# Shaping a minibinder against a MaoC/PaaZ domain protein

The target was a bacterial MaoC/PaaZ C-terminal domain-containing protein, possibly represented by just one of its domains.

Target sequence: MAELTVGPISRETLQEFASASGDPNPIHVDPAAARAAGMDDVIVHGMFSMAQLGRLLTKSFSQEAIRSFRVSFVAPVPVGAALTCRGRVVDDTKVVLTAALPDGTTVARGEALIDTQEGTRRNRVREG

Starting minibinder, 64 residues: MLSTFREIFKKFFSKFESDIKEVEITVSDDGKDVLIRFKDNKGKISEFIAERAYFLLFLLEFLQ

This is the structural model for those sequences.
């Protein structure tokens, strides 16, 4: 699967996502609150990272082929970071996904189950 | 239908104290709906059902 590189993720992007999502947690928009929580600066929302893994998945598979999509958030993403999103097909029907910082730190891990008949949209259309 | 996905995500984010550990989206057996499961760092699970057609529209429209 192709890689997806996102960012640098700006403070403006964080503010827009916070507004759209309704997430009230100040660690995403207020540096003092993030430092009080043990971080150097504001951090990116986990759901933002999940959305980028979802975009990577739909570049390779149609939405109708995606049977399940799961993401675990395992490390914070600092503001200004870039993310490298990668996918690997395992067992023809399972995709393993990662989002990582430039230093190689994994920040999110994902897994998707793909229906191979649904995932090959062209195969379905060929008979029509 | 787009407003339904927006309402689910807004309610979830307002309800979760920003400690989301895991999110899982699963297509129903008949293929028409998705179950959205959120798990926080305290082990609390919140579940929502939405129409499948809007799952990827949300990812494309809200999270670009």
């Amino acid at each position: 699967m192709a890689e997806l590189t996102v960012g640098p993720i700006s403070r403006e992007t964080l503010q827009e996502f916070a507004s759209a999502s309704g997430d009230p947690n100040p660690i995403h928009v207020d540096p003092a609150a993030a430092r009080a929580a043990g971080m150097d600066d504001v951090i990116v929302h986990g759901m933002f990272s999940m959305a980028q893994l979802g975009r990577l998945l739909t570049k390779s598979f149609s939405q109708e082929a995606i049977r399940s999509f799961r993401v675990s958030f395992v490390a914070p993403v600092p503001v200004g970071a870039a993310l490298t999103c990668r996918g690997r097909v395992v067992d023809d029907t399972k995709v393993v996904l990662t989002a990582a910082l430039p230093d190689g730190t994994t920040v999110a891990r994902g897994e998707a189950l793909i229906d191979t008949q649904e995932g090959t949209r062209r195969n379905r259309v060929r008979e029509g | 239908m787009l407003s339904t996905f927006r309402e689910i995500f807004k309610k979830f984010f307002s309800k979760f104290e920003s400690d989301i550990k895991e999110v899982e989206i699963t297509v129903s057996d008949d293929g028409k709906d998705v179950l959205i499961r959120f798990k926080d760092n305290k082990g609390k699970i919140s579940e929502f059902i939405a129409e499948r057609a809007y799952f990827l529209l949300f990812l494309l429209e809200f999270l670009q």

The target's site comprised a strand edge from Arg67 to Phe73, a helical surface from Met47 to Glu64, and a helix and loop from Phe17 to Asn25. The starting binder paired its first strand with that edge, set its first helix near the loop, and laid its second along the helical surface.

All structures and outcomes here were computed, and no binding was measured. A script chose the swaps, making each mutant from the incumbent, the best binder so far.

## 1. Positions 10, 20, 26 and 29

Swapping lysine 10 to aspartate, isoleucine 20 to tyrosine, threonine 26 to aspartate and aspartate 29 to tyrosine sent computed binding sharply down. In the binder's loops, Ile20 had rested on target Phe73 and Asp29 had formed a salt bridge with target Arg67. The mutant could not be placed reliably, so its contacts were unknown and no single swap could be blamed.

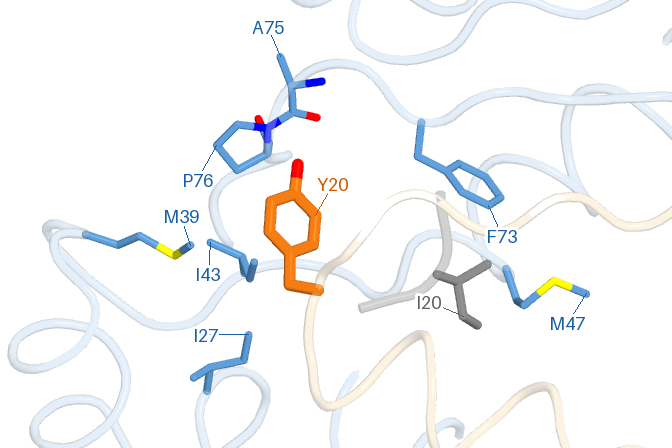
Isoleucine 20 (gray) to tyrosine (orange), overlaid on the earlier pose, with target residues including Met47 and Phe73 in blue. These views use one predicted model apiece and draw its polar contacts as dashes; a bond that most other predictions lack is treated as absent in the text.

## 2. Positions 10, 13, 18 and 25

Together, lysine 10 to serine, phenylalanine 13 to leucine, serine 18 to glycine and isoleucine 25 to valine were predicted to be harmless, and the incumbent stayed. In the first helix, Ser10 gained a hydrogen bond to the backbone of target Gly22, while Leu13 kept target Asp23 but lost Ser21 and Met47. The shorter Val25 no longer reached target Met50. Gains and losses may have cancelled.

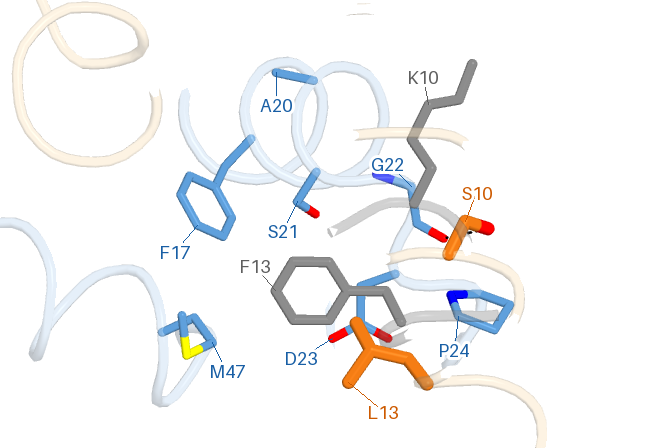
Phenylalanine 13 to leucine and lysine 10 to serine, beside target Gly22, Asp23 and Met47.

## 3. Positions 13 and 63

Computed binding held level with phenylalanine 13 to leucine and leucine 63 to glycine, and the pair was set aside. Leu13 touched target Asp23 and Pro24 but not Met47. At the end of the second helix, Gly63 traded packing against target Phe17 and Ala51 for a backbone hydrogen bond to Arg55, perhaps an even exchange.

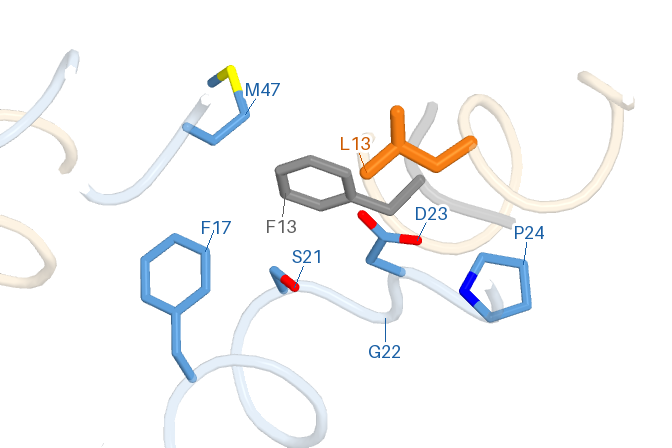
Phenylalanine 13 to leucine, near target Asp23, Pro24 and Met47.

## 4. Positions 25, 56, 60 and 62

The mutant combining isoleucine 25 to valine, leucine 56 to phenylalanine, leucine 60 to glutamate and phenylalanine 62 to isoleucine was expected to be a stronger binder, and became the incumbent. In the second helix, Phe56 covered target Thr58, Gln63 and Ile66, where leucine had reached only Gln63. Ile62 settled against target Phe17, Ala20, Ser21 and Ala51, whereas the old ring had merely grazed Phe17. Glu60 lay at the fringe of target Arg55, and Val25 preserved the strand pairing. Broader helix packing plausibly explained the gain, though no swap was tested alone.

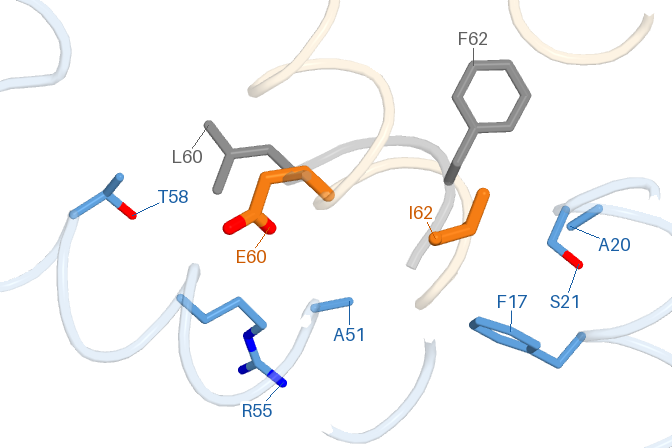
Phenylalanine 62 to isoleucine and leucine 60 to glutamate, with target Phe17, Ala20, Ala51 and Arg55.

## 5. Positions 29 and 63

With aspartate 29 to lysine and leucine 63 to glycine, computed binding went up, and both swaps were carried forward. Loop residue 29 only brushed target Arg67, before and after. Leu63 had lain against target Phe17, Phe48, Ala51, Gln52 and Arg55, while Gly63 offered backbone hydrogen bonds to the last two. Removing the side chain may have let the helix end approach these polar groups. Mutant 3 had included this glycine without a gain, so the background or the accompanying swap probably mattered.

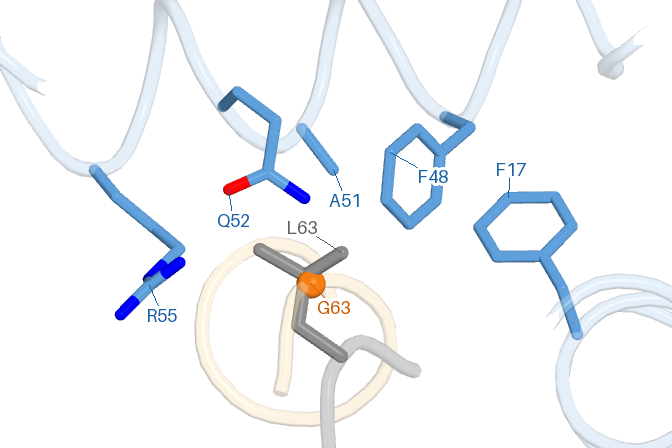
Leucine 63 to glycine, facing target Phe17, Gln52 and Arg55.

## 6. Position 19

Aspartate 19 to leucine left computed binding about the same and was not kept. This loop position skimmed target Asn25 and Ile27, and leucine added only a faint touch on His28, probably burying too little surface to matter.

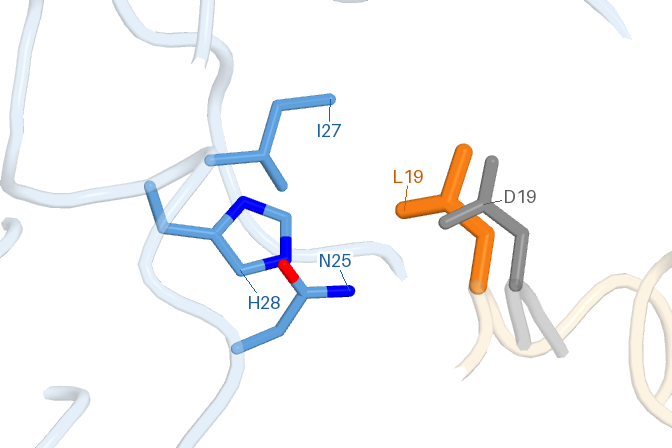
Aspartate 19 to leucine, near target Asn25, Ile27 and His28.

## 7. Positions 27, 29, 38 and 60

Valine 27 to methionine, lysine 29 to glycine, phenylalanine 38 to tryptophan and glutamate 60 to isoleucine were jointly predicted to be harmful. Met27 kept its strand pairing and reached target Glu64, while positions 29 and 38 remained marginal. The incumbent's Glu60 had formed a salt bridge with target Arg55, which isoleucine could not replace. That loss was one possible cause.

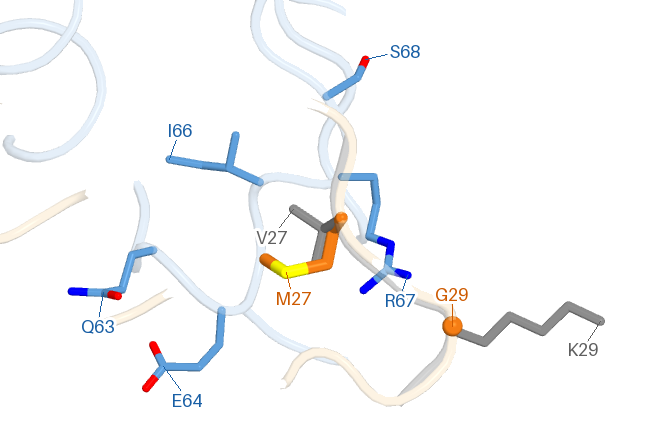
Valine 27 to methionine and lysine 29 to glycine, beside target Glu64 and Arg67.

## 8. Positions 26 and 50

After threonine 26 to isoleucine and alanine 50 to valine, computed binding fell. Neither strand position changed its contacts: residue 26 still grazed target Arg67, and residue 50 had no stable partner. Elsewhere, binder Lys10 lost its hydrogen bond to the backbone of target Ser19, but the local contacts offered no explanation.

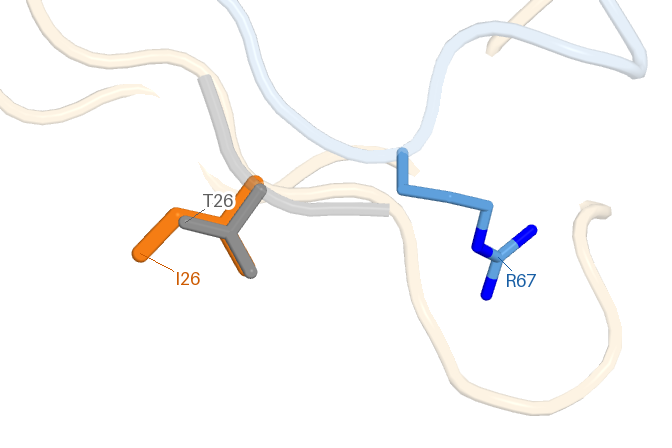
Threonine 26 to isoleucine, next to target Arg67.

## 9. Position 19

Aspartate 19 to alanine was predicted to be harmless, and the incumbent stood. The loop's faint contacts with target Asn25 and Ile27 disappeared, suggesting that they had contributed little.

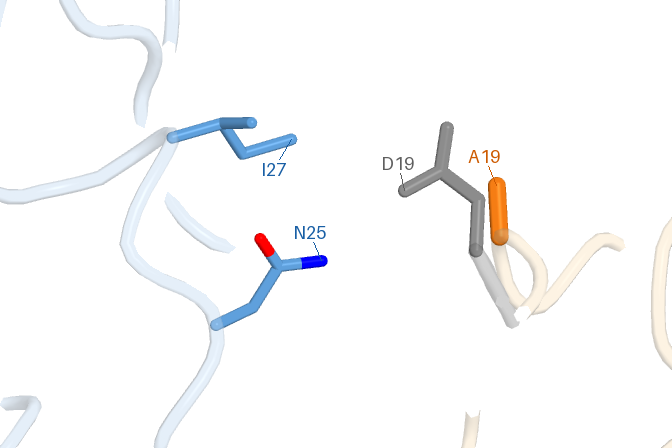
Aspartate 19 to alanine, with target Asn25 and Ile27.

## 10. Positions 21, 22, 52 and 55

Lysine 21 to phenylalanine, glutamate 22 to phenylalanine, arginine 52 to leucine and phenylalanine 55 to asparagine gave a mutant expected to be a far weaker binder. In the first strand, residue 21 kept its backbone bond to target Phe73, but Phe22 gave up a salt bridge with target Arg70 while spreading over Val71 and Ser72. In the second helix, Leu52 lost the hydrogen bond to target Gln63, and Asn55 lost a light touch on target Met50. Added nonpolar contact apparently could not make up for these losses.

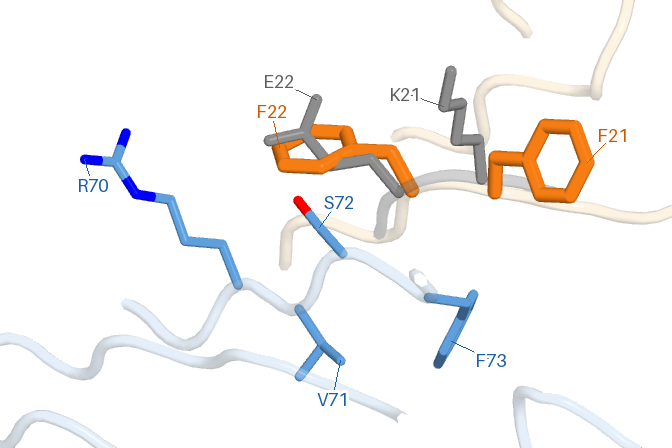
Glutamate 22 and lysine 21, each to phenylalanine, along target Arg70 to Phe73.

## 11. Position 27

Valine 27 to tyrosine drove computed binding steeply down. This first-strand residue retained its backbone pairing and packing with target Arg67, and even added hydrogen bonds to the backbones of Gln63 and Ile66. Accommodating the large ring may have shifted the binder, since the distant bond between Lys10 and target Ser19 vanished.

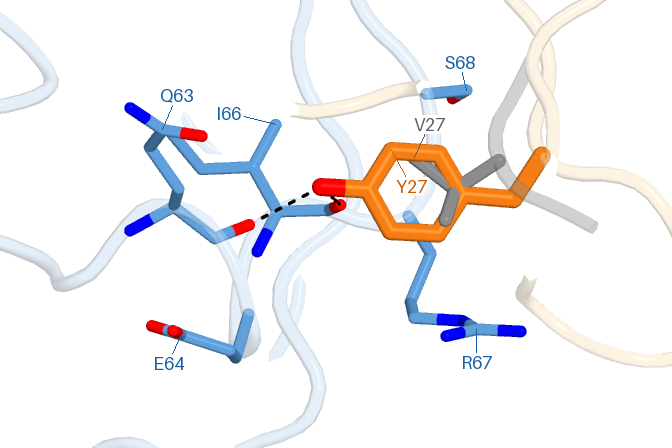
Valine 27 to tyrosine, among target Gln63, Ile66 and Arg67.

## 12. Position 25

The swap of valine 25 to tyrosine was predicted to be harmful. Both residues paired with and leaned on target Phe69, and tyrosine also reached Ser68, but binder Arg52 lost its hold on target Gln63. A strand position that had accepted valine and isoleucine seemed less suited to a bulky ring.

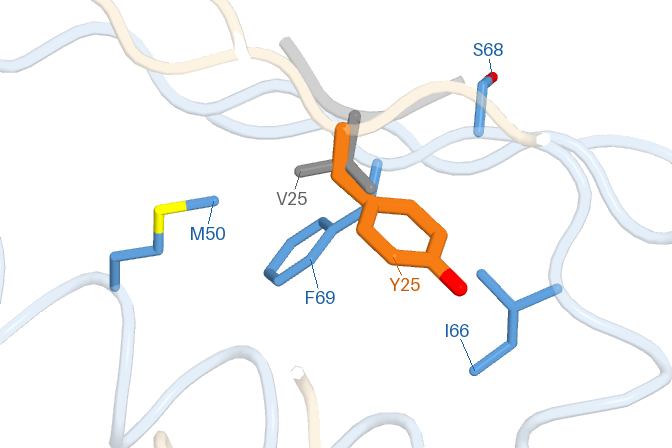
Valine 25 to tyrosine, beside target Met50, Ser68 and Phe69.

## 13. Position 63

Glycine 63 to alanine lowered computed binding. Alanine touched target Ala51 and Arg55 and kept the backbone hydrogen bond to Gln52, but the one to Arg55 was lost. Even a methyl group appeared to disturb the seating of the helix end.

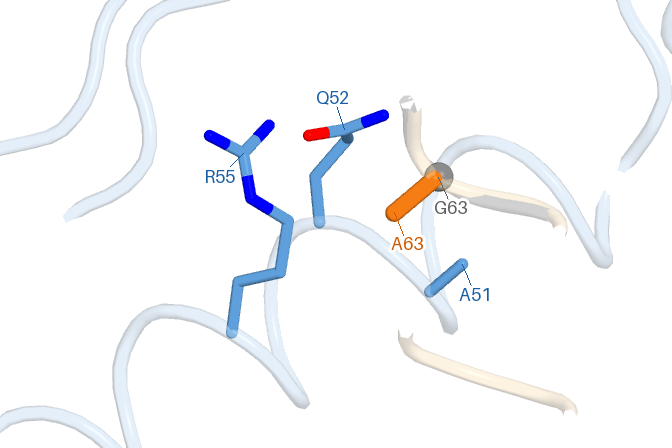
Glycine 63 to alanine, against target Ala51, Gln52 and Arg55.

## 14. Positions 55 and 62

With phenylalanine 55 to methionine and isoleucine 62 to tryptophan, the mutant was expected to be a weaker binder. Residue 55 remained peripheral. Trp62 kept target Phe17 and Ala20 and gained a backbone hydrogen bond to Gln52, but lost Ala51. The indole may have fitted less well than compact isoleucine, although the two swaps were not separated.

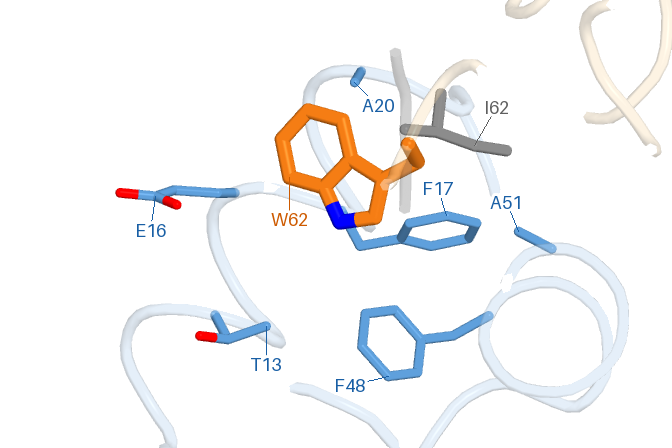
Isoleucine 62 to tryptophan, near target Phe17, Ala20 and Ala51.

## 15. Position 59

Leucine 59 to lysine was predicted to be very harmful. Leucine had rested on target Ala51 from the second helix, whereas lysine found no lasting partner, and binder Phe13 also lost target Met47. The cost of burying a charge against a nonpolar surface was a likely reason.

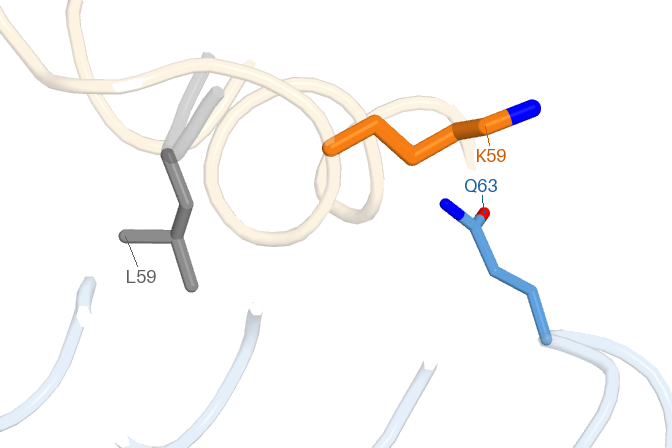
Leucine 59 to lysine, with the old binder overlaid on the new pose near target Gln63.

## 16. Positions 13 and 21

Phenylalanine 13 to tryptophan with lysine 21 to serine made little difference to computed binding, and the incumbent remained. Trp13 kept target Met47, reached Phe73 and hydrogen-bonded to Asp23. Ser21 preserved the bond to target Phe73, consistent with a position that worked through its backbone.

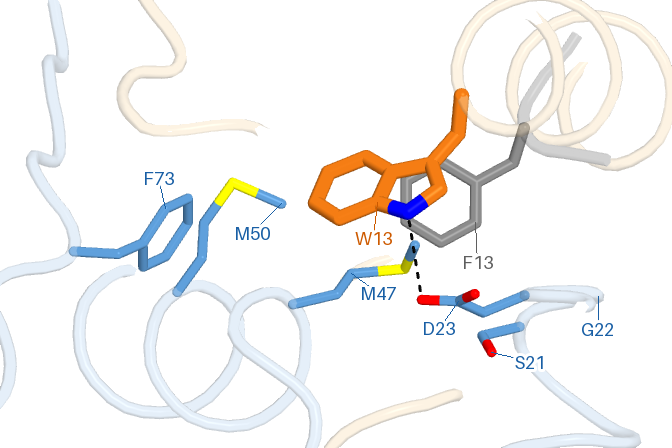
Phenylalanine 13 to tryptophan, among target Asp23, Met47 and Phe73.

## 17. Position 63

On swapping glycine 63 to glutamate, computed binding dropped sharply. Glutamate formed a salt bridge with target Arg55, but the backbone hydrogen bonds to Gln52 and Arg55 both disappeared. As with alanine, a close backbone approach seemed worth more than a new side-chain contact.

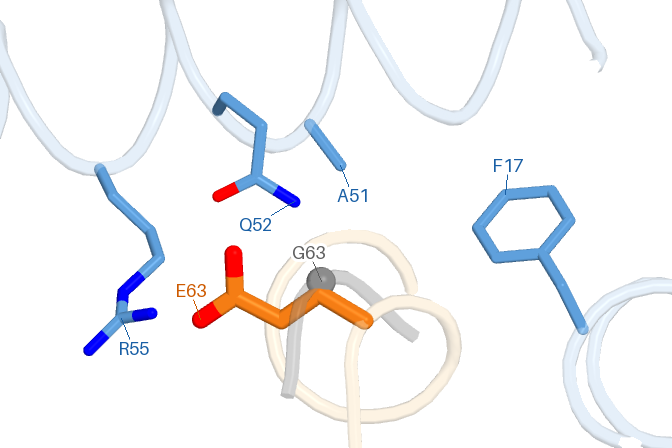
Glycine 63 to glutamate, facing target Gln52 and Arg55.

## 18. Position 19

Aspartate 19 to glutamate was predicted to be helpful and was kept. The longer acid only grazed target Asn25 and no longer touched Ile27. Elsewhere, Glu22 lost its salt bridge with target Arg70, and Ile62 lost target Ala51. The contacts did not account for the gain.

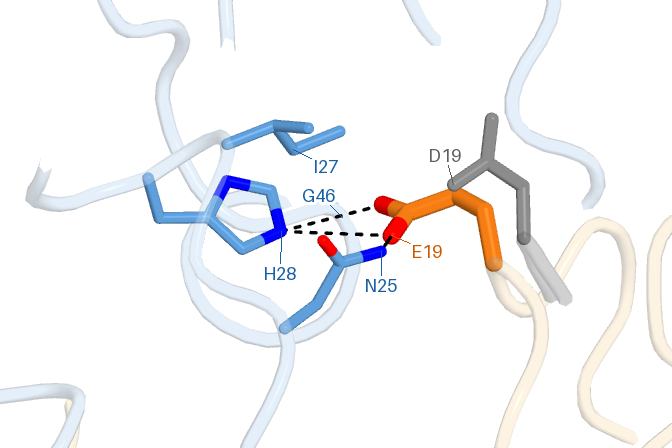
Aspartate 19 to glutamate, near target Asn25, Ile27 and His28.

## What the predictions favored

Mutant 18 was the best design, with a confidently modelled interface and computed binding far above the start. It carried the swaps to Glu19, Val25, Lys29, Phe56, Glu60, Ile62 and Gly63.

Final sequence: MLSTFREIFKKFFSKFESEIKEVEVTVSKDGKDVLIRFKDNKGKISEFIAERAYFFLFLEEIGQ

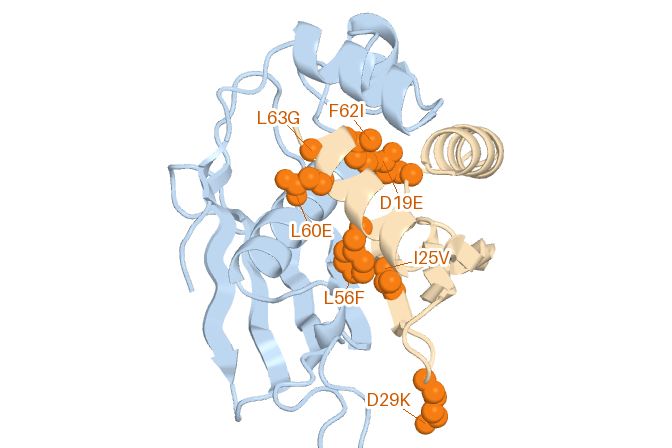
The final complex, with the target pale blue, the binder pale orange and the side chains changed from the start as orange spheres.

The predictions favored a binder strand whose positions 21, 23, 25 and 27 paired through the backbone with target Phe73, Val71, Phe69 and Arg67. Compact, branched side chains suited the last three binder positions. In the first helix, Lys10 bonded to the backbone of target Ser19 and Phe13 covered target Met47, though leucine and tryptophan at 13 were tolerated alongside other swaps. Glutamate was preferred at loop position 19, for no evident structural reason.

Along the second helix, the favored design had nonpolar Phe56, Leu59 and Ile62 for packing, Arg52 toward target Gln63, Glu60 beside target Arg55, and glycine at 63 to bring the backbone to target Gln52 and Arg55. The clearest things to avoid were tyrosine at 25 or 27, lysine at 59, and alanine or glutamate at 63. Several of these added contacts while lowering computed binding, suggesting that this target rewarded a well-seated backbone more than extra side-chain reach.